The target is a zinc finger Ogr/Delta-type domain-containing protein from the Bacteroidota/Chlorobiota group.

Target sequence: MEKLKCKYCGAILDTVLLPPENDWGVEYLMVCMNNECSYYVKGWDWMLEKYNVKASYRYKVNTFHGDDGPLSIRSPLDYTGWVVKKFNEKEGG

Starting nanobody (VHH) binder: QVQLQESGGGLVQPGGSLRLSCAASGRYSHDYFTSWFRQAPGKEREFVAVAMADYYHPFYADSVQGRFTVSRDDAKNTVYLQMNSLKPEDTAVYYCAIDEGFGFYDDYEYWGQGTQVTVSA

Backbone model:
């Protein structure tokens, strides 16, 4: 089974578990956690220029809804504690 | 393709309230950055508020913080701007906008046509 990859940088997406009362109504998202991803890296300046806020976003895929888009963050550490690392290793095999 | 239609503008006395609506048609996603901007005559368009899906606390411009509130009705693909304690300085055409961030269509934003808000005695 092929792994989902980030359309901006090609990194394998991580499974990020969500708390029960999340905005998407799903159990997890597939998220590009690569801090060198151009979408993420350029997002800091984009958010500052557009909205005057210190924030960025990561690329994510919602496999339950079949769509993708930004997952906003305020820190490189956002969501890192919710990543399922062994899931990626097992499916990447 | 997304089309945006603002509504709810009008004439109101200082201290009054209005609720603006931004209805999206076409491809829906509450993951998009949905924002409000405004433009008064002779001035540049300025940021008012932006809603982000992963937070319950949108960002607001300092000039409207505590008076304006963004909310959503995802079933109707609609974002609202509740404007309370309105001042003459809030008089402007209000626009909603949707963005996906810096990506394929970075220069191709989706904007509504605007709705006029007038605050005068």
């Amino acid at each position: 089974m092929e792994k989902l990859k980030c359309k901006y940088c090609g990194a394998i997406l991580d499974t990020v578990l969500l708390p029960p009362e999340n905005d998407w109504g799903v159990e997890y998202l597939m998220v590009c956690m690569n801090n060198e991803c151009s979408y993420y890296v350029k997002g800091w300046d984009w958010m500052l220029e557009k909205y005057n806020v210190k924030a960025s976003y990561r690329y994510k895929v919602n496999t339950f809804h079949g769509d993708d888009g930004p997952l906003s963050i305020r820190s490189p550490l956002d969501y890192t504690g919710w990543v399922v690392k062994k899931f990626n290793e097992k499916e990447g095999g | 393709q997304v089309q945006l239609q603002e509504s709810g503008g009008g004439l109101v006395q200082p201290g009054g309230s209005l609720r603006l609506s931004c209805a999206a048609s076409g491809r829906y996603s509450h993951d998009y950055f949905t924002s409000w901007f405004r433009q008064a005559p002779g001035k540049e368009r300025e940021f008012v508020a932006v809603a982000m899906a992963d937070y319950y606390h949108p960002f607001y411009a300092d000039s409207v913080q505590g008076r304006f509130t963004v909310s959503r009705d995802d079933a109707k693909n609609t974002v609202y701007l509740q404007m309370n304690s309105l001042k003459p300085e809030d008089t402007a055409v209000y626009y909603c906008a949707i963005d996906e961030g810096f990506g394929f269509y970075d220069d191709y934003e989706y904007w509504g046509q605007g709705t006029q808000v007038t605050v005068s005695a």

All structures and effects on binding described here are computed predictions that have not been tested by experiment.

The p.Gly103Asp mutation is predicted to improve binding relative to the starting design, and this mutant becomes the template, the best design so far on which further mutations are made. In the binder's CDR3, Gly103 only grazes target Tyr8, and Asp103 has no stable target partner, so the contacts do not explain the gain.

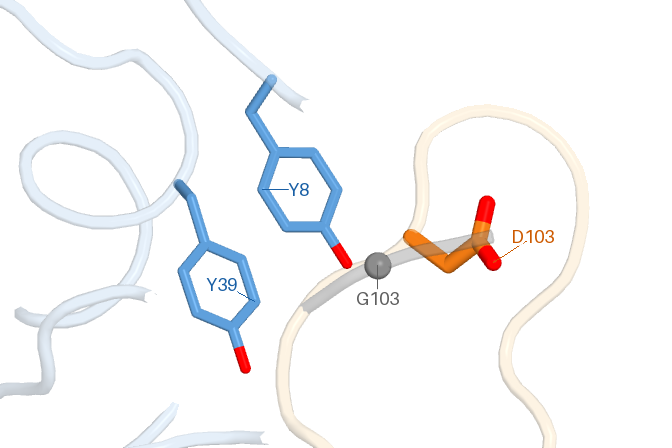
Close-up of p.Gly103Asp with target Tyr8 and Tyr39, showing the old residue in gray, the new side chain in orange and target residues in blue. Only one of the repeated predictions is pictured each time, with dashes for its possible hydrogen bonds; a bond that most other predictions lack is treated as absent in the text.

Next to the template, the p.His57Leu/p.Gly101Ile mutant is predicted to bind far worse. In CDR2, the backbone hydrogen bond from His57 to target Arg74 gives way to a marginal contact. In CDR3, Ile101 packs against target Trp46, which glycine only brushed. The whole binder shifts, and its CDR1 loses contacts with target Asp23, His65 and Asp67. Neither mutation can be blamed alone, and the pair is dropped.

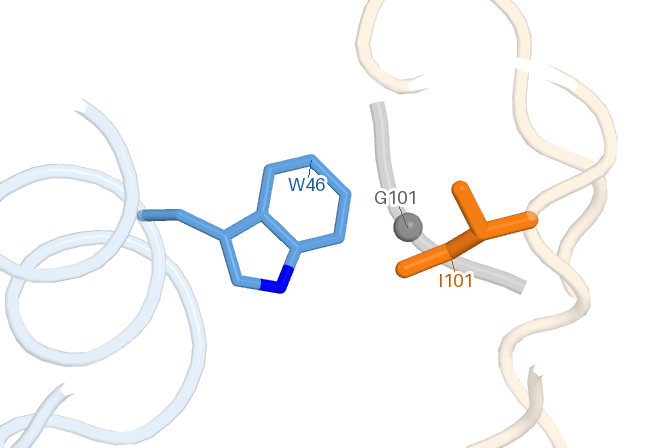
The p.Gly101Ile site with target Trp46, with the old binder superimposed on the new pose.

In terms of predicted binding, p.Phe33Met/p.Asp54Glu is a large step backward, and the template stands. Phe33 in CDR1 sits against target Trp46, Met47, Tyr51, Tyr57 and Pro70, while Asp54 in CDR2 touches target Ser72. The mutant cannot be placed reliably on the target. Losing an aromatic ring from this hydrophobic cluster is a plausible cause, although the two mutations are not separated.

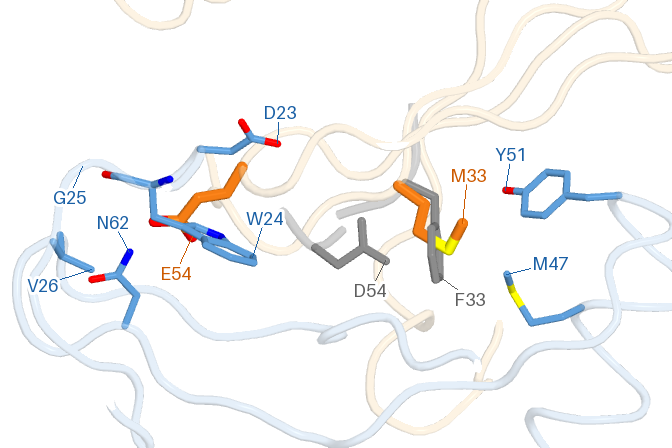
The p.Phe33Met/p.Asp54Glu mutant laid onto the earlier pose, with target residues including Asp23, Trp24, Met47 and Tyr51.

The p.Tyr56Arg mutation seems to diminish modeled affinity and is not kept. Tyr56 in CDR2 rests against target Asp78, whereas arginine forms a salt bridge with target Asp23. Binder Asp54 now also lies near that acidic residue, and binder Arg27 loses its salt bridge to target Asp67. These costs may outweigh the new ion pair.

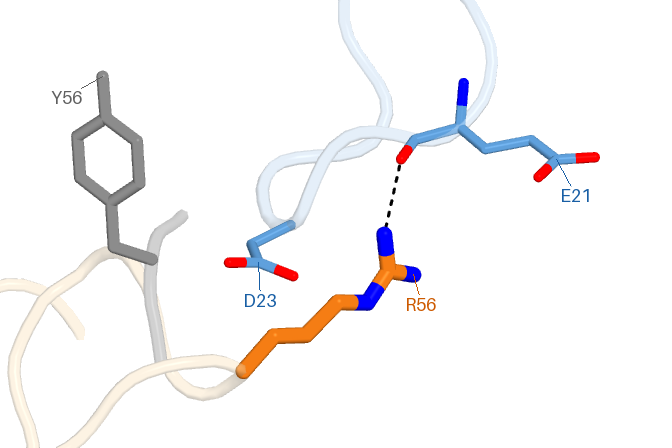
The p.Tyr56Arg site with target Glu21 and Asp23, with the old binder superimposed on the new pose.

In the p.Asp31Ser mutant, predicted recognition of the target is poorer, so the template is unchanged. Asp31 in CDR1 forms a salt bridge with target Lys60, despite lying near the like charge of target Asp67. Neutral serine only skims these residues, which suggests that the salt bridge is worth more than relief from the repulsion.

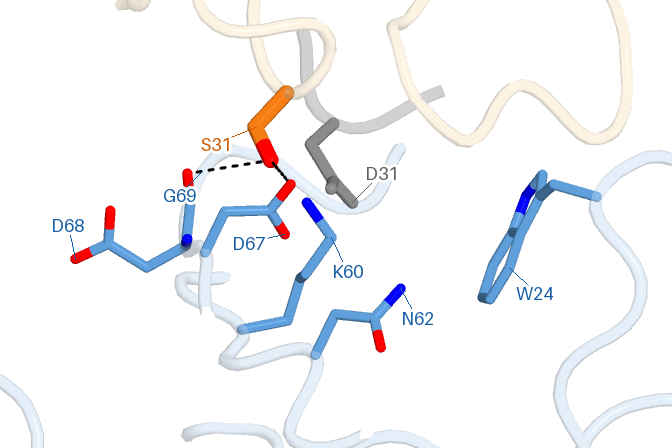
The p.Asp31Ser site with target residues including Trp24, Lys60 and Asp67.

The expected effect of p.Tyr55Gly/p.His57Leu is to reduce binding, and both CDR2 mutations are set aside. Binder Tyr55 packs against target Pro19, Asn22 and Tyr79, and glycine gives up all of this. Leu57 preserves the backbone hydrogen bond to target Arg74 here. The missing tyrosine side chain is a likely cost, but the leucine and lost CDR1 contacts may contribute.

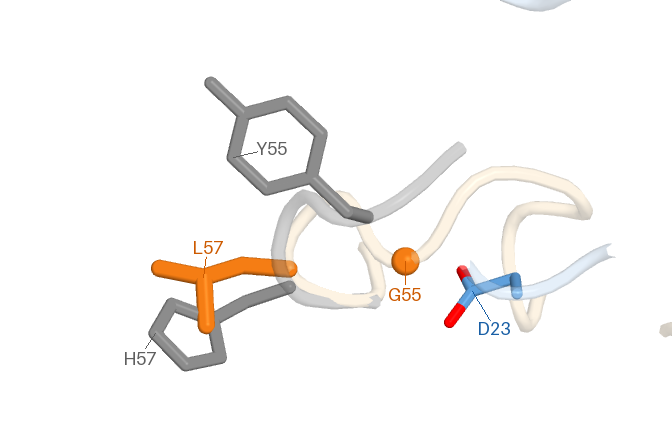
The p.Tyr55Gly/p.His57Leu sites with target Asp23, with the old binder superimposed on the new pose.

Compared with the template, the p.His30Ile/p.Gly101Ile mutant is predicted to bind better, and both mutations are carried forward. Ile30 in CDR1 loses the histidine's hydrogen bonds but still packs against target Asp23 and Trp24. Ile101 turns glancing contacts with target Tyr39, Trp46 and Tyr57 into close packing, as suits a hydrophobic side chain among aromatic rings. Binder Asp31 also gains a hydrogen bond to target Trp24. Credit cannot be divided, but Ile101 is evidently compatible with a gain, despite its earlier result alongside Leu57.

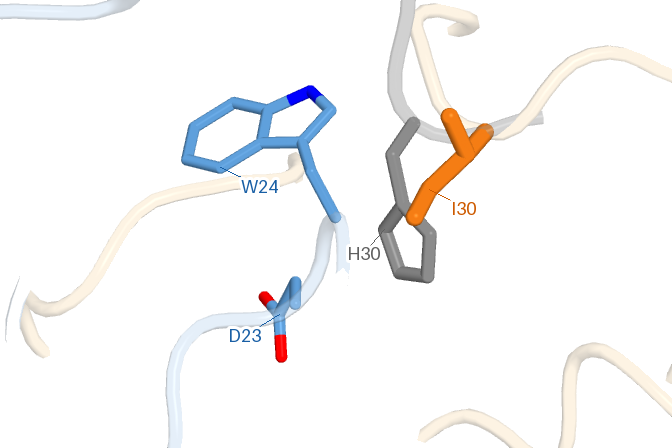
The p.His30Ile site with target Asp23 and Trp24.

For computed binding, p.Asp31Ser on this new template is a major setback and is again discarded. Serine has no lasting target contact, so both the salt bridge to target Lys60 and the hydrogen bond to target Trp24 disappear. Binder Ile30 also loses its packing, suggesting that Asp31 holds this part of CDR1 in place.

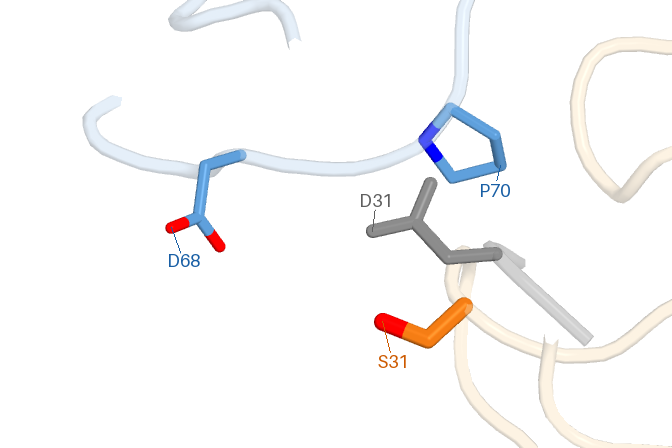
The p.Asp31Ser site with target Asp68 and Pro70, with the old binder superimposed on the new pose.

The p.Phe59Ser mutation appears to lower predicted affinity and is not adopted. Phe59 in CDR2 lies against target Val53, Ala55 and Arg74. Serine keeps the Val53 contact and hydrogen bonds to Arg74 but no longer packs against Ala55. The new polar bond apparently cannot replace the ring's broad nonpolar surface.

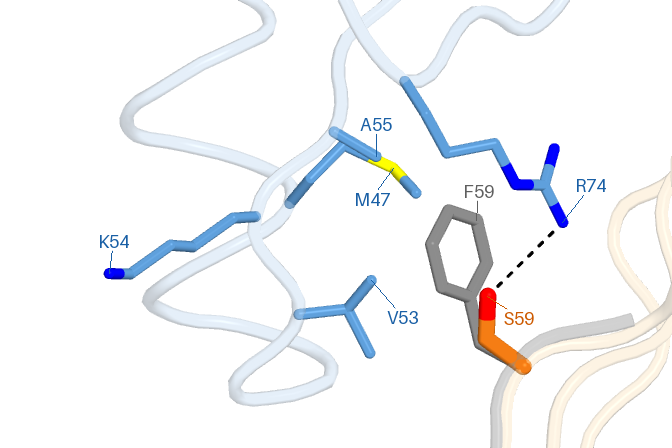
The p.Phe59Ser site with target residues including Val53, Ala55 and Arg74.

In the p.Phe104Pro/p.Asp106Thr mutant, modeled recognition is better, making it the new template. In CDR3, Pro104 keeps the phenylalanine's contacts with target Tyr8 and Ser38 and exchanges target Lys42 for Tyr39. Binder position 106 has no persistent target contact before or after. Binder Ile101 now also reaches target Pro70, and binder Tyr105 trades its hydrogen bond to Lys42 for packing. Proline may stiffen the loop in a useful shape, though neither mutation is tested alone.

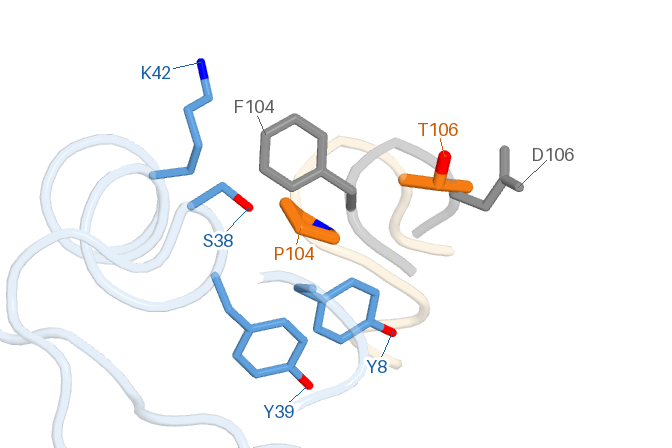
The p.Phe104Pro/p.Asp106Thr sites with target Tyr8, Ser38, Tyr39 and Lys42.

What p.Asp107Lys does to predicted binding is improve it, and the mutation joins the template. Lys107 in CDR3 keeps the aspartate's packing against target Trp46 but loses its hydrogen bond, while binder Asp31 gains contact with target Pro70. A long, positively charged side chain can sit favorably against a tryptophan ring, but the contacts do not establish this as the cause.

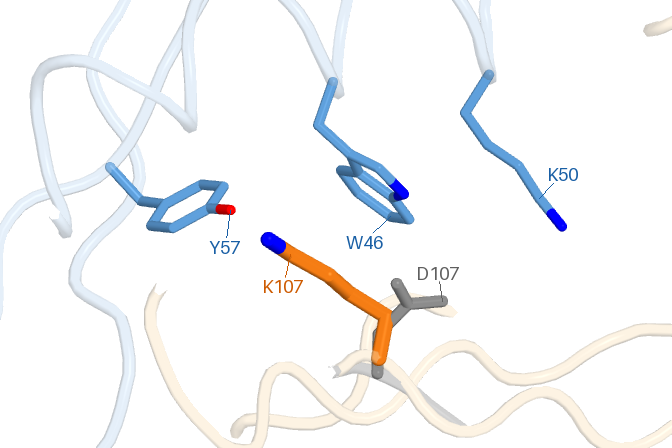
The p.Asp107Lys site with target Trp46, Lys50 and Tyr57.

Next to the template, the p.Asp99Glu mutant is expected to bind much worse and is rejected. Asp99 in CDR3 packs against target Trp46 and Lys50, forms a salt bridge with that lysine and hydrogen bonds to target Tyr51. Glutamate retains everything except the Trp46 contact, and binder Asp31 loses target Pro70. These modest changes hardly explain so large a penalty, which may reflect a tight limit on side-chain length.

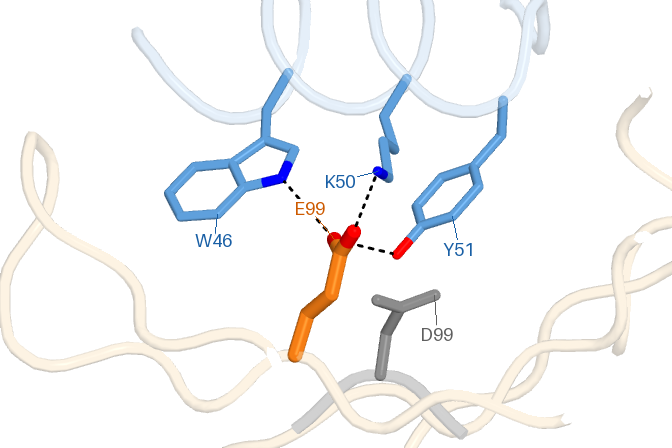
The p.Asp99Glu site with target Trp46, Lys50 and Tyr51.

In terms of modeled binding, p.Phe33Glu/p.Asp54Tyr is a severe loss, and the template is retained. No dependable bound arrangement emerges. Glutamate would put a charge into the hydrophobic cluster around binder Phe33, and bulky tyrosine replaces binder Asp54, which hydrogen bonds to target Ser72 and, through its backbone, to target Asp23. Either change could be disruptive.

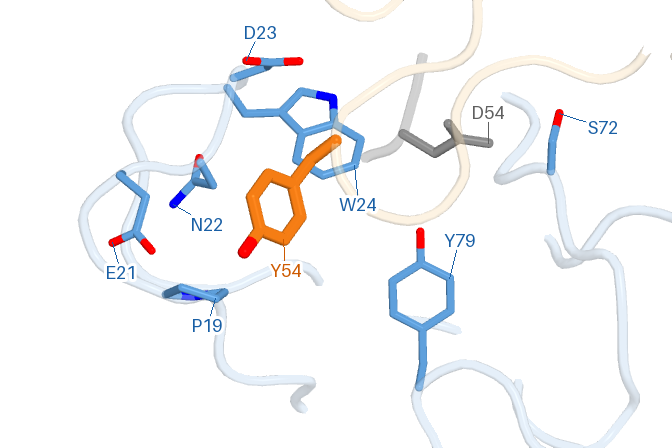
The p.Asp54Tyr site with target residues including Asp23, Trp24 and Ser72.

The p.Asp31Ser/p.Tyr55Gly pair seems to diminish computed affinity sharply and is not kept. Ser31 loses the bonds to target Trp24 and Lys60, and Gly55 loses the packing against target Pro19 and Tyr79. Binder Ile30 and Ala53 also let go of Trp24. Since serine alone was already harmful on earlier templates, the glycine's share is uncertain.

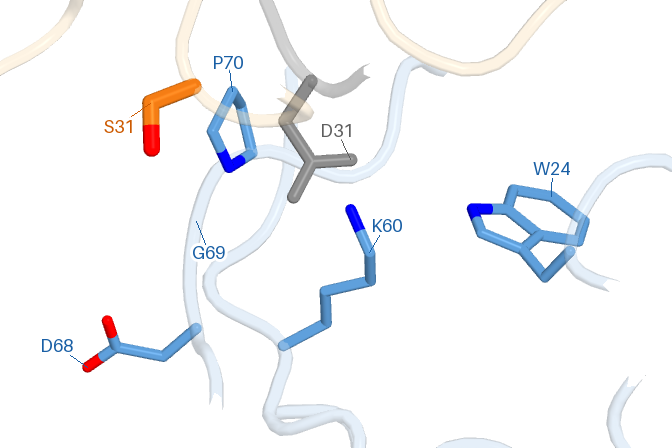
The p.Asp31Ser site with target Trp24, Lys60, Asp68, Gly69 and Pro70.

In the p.Asp31Leu mutant, predicted recognition is far poorer, so aspartate stays. Leucine is branched like aspartate, but its side chain can neither pair with target Lys60 nor hydrogen bond to target Trp24, and it finds no stable partner. Packing by binder Ile30 and Ala53 is lost again. Together with the serine mutants, this points to a need for the carboxylate.

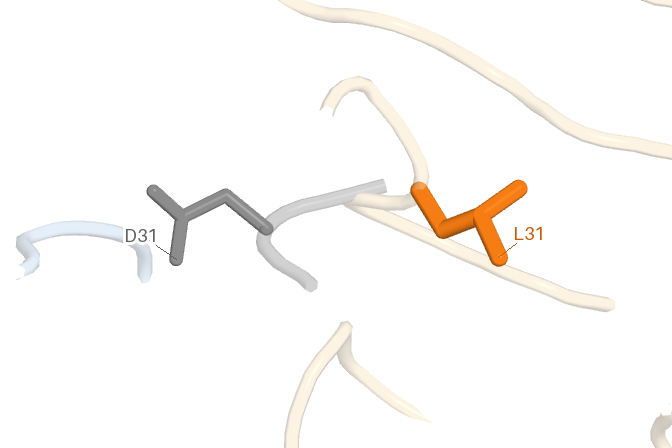
The p.Asp31Leu site, with the old binder superimposed on the new pose and no target residue near enough to draw.

The computed effect of p.Asp99Tyr is to reduce binding greatly, leaving the template as it is. Tyrosine packs against target Trp46 and Lys50 and hydrogen bonds to the lysine, but the salt bridge and the bond to target Tyr51 are gone. Binder Ile30 and framework Phe37 lose packing too. Taken with the glutamate result, this suggests that the site favors both negative charge and a short side chain.

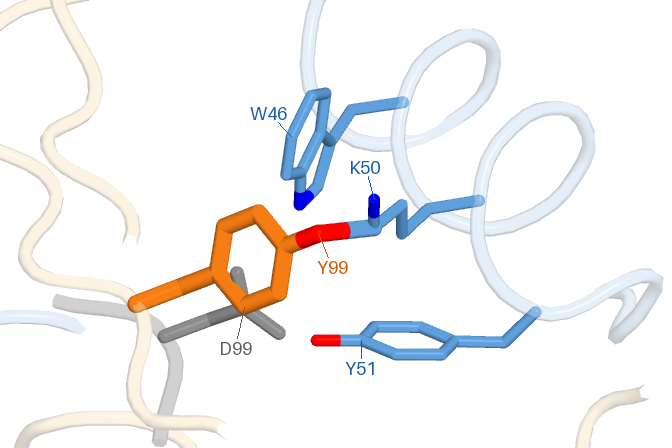
The p.Asp99Tyr site with target Trp46, Lys50 and Tyr51.

Relative to the template, the p.Val50Thr/p.Tyr105Pro mutant is predicted to bind far worse and is dropped. Val50 in CDR2 packs against target Tyr51, which the more polar threonine scarcely reaches. In CDR3, Pro105 loses the tyrosine's contact with target Lys42, and neighboring Pro104 loses target Ser38. Consecutive prolines may distort the loop, but either mutation could be responsible.

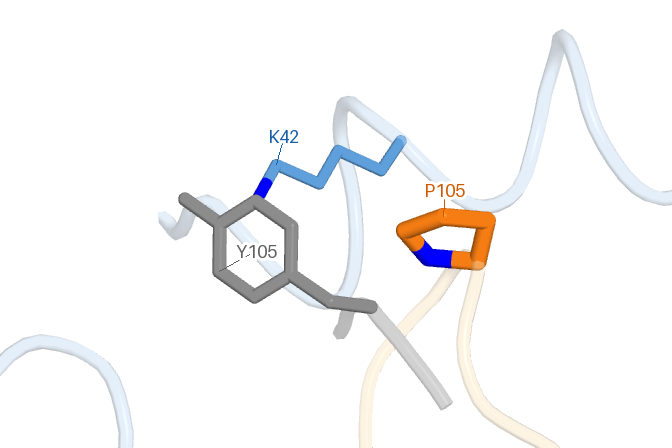
The p.Tyr105Pro site with target Lys42.

In terms of predicted binding, p.Tyr55Ile is neither a clear gain nor a clear loss, and the template keeps tyrosine. Isoleucine packs against the same target residues, Pro19 and Tyr79, and binder Ala53 adds a contact with target Asp23. Hydrophobic bulk therefore seems sufficient at this CDR2 position, without a ring or hydroxyl group.

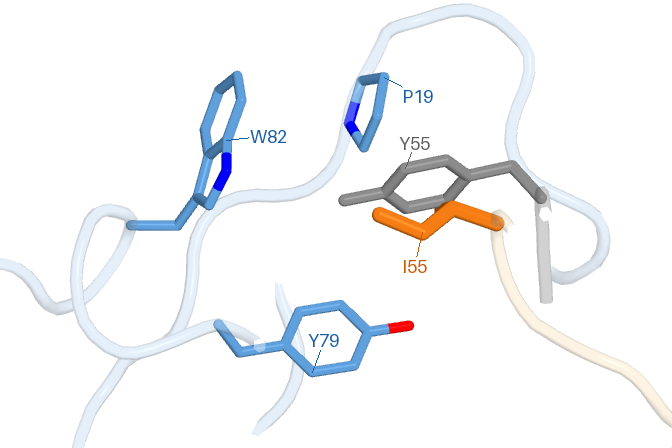
The p.Tyr55Ile site with target Pro19, Tyr79 and Trp82.

The best design overall carries p.His30Ile/p.Gly101Ile/p.Gly103Asp/p.Phe104Pro/p.Asp106Thr/p.Asp107Lys. It is predicted to bind far better than the starting nanobody, and its interface is modeled with confidence.

Final sequence: QVQLQESGGGLVQPGGSLRLSCAASGRYSIDYFTSWFRQAPGKEREFVAVAMADYYHPFYADSVQGRFTVSRDDAKNTVYLQMNSLKPEDTAVYYCAIDEIFDPYTKYEYWGQGTQVTVSA

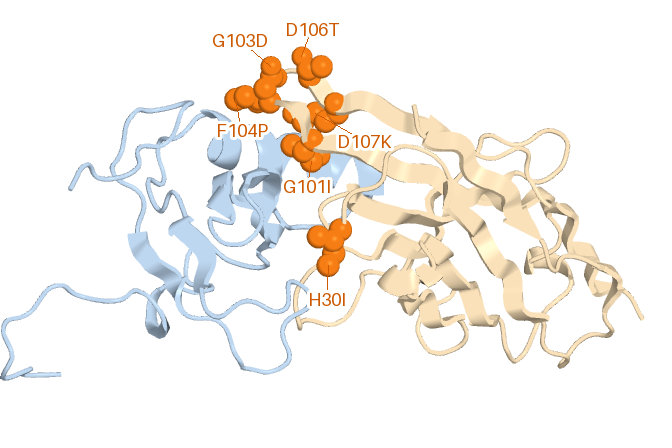
The whole final complex, with the target in pale blue, the binder in pale orange and side chains that differ from the start as orange spheres.

The predictions favor a binder that covers the target's aromatic surface with hydrophobic side chains and meets target Lys50 and Lys60 with aspartates. The clearest evidence concerns binder Asp31, which engages target Lys60 and Trp24, and binder Asp99, which engages target Lys50, Tyr51 and Trp46. The hydrophobic center uses binder Phe33 and Ile101 against target Trp46, Tyr57 and Pro70, with binder Phe37, Phe47 and Val50 around target Tyr51. Support for these choices comes only from contacts and paired mutations, as it does for binder Ile30, Asp54, Pro104 and Tyr105. In CDR2, the models prefer phenylalanine to serine at position 59 and accept either tyrosine or isoleucine at 55. In CDR3, they favor Asp103 and Lys107 for less certain reasons.

The predictions argue against removing the charge at binder position 31, enlarging residue 99, or trading aromatic packing at 56 or 59 for a new polar bond. With less certainty, they also disfavor replacing Phe33, or introducing Thr50, Gly55, Leu57 or Pro105 into the binder.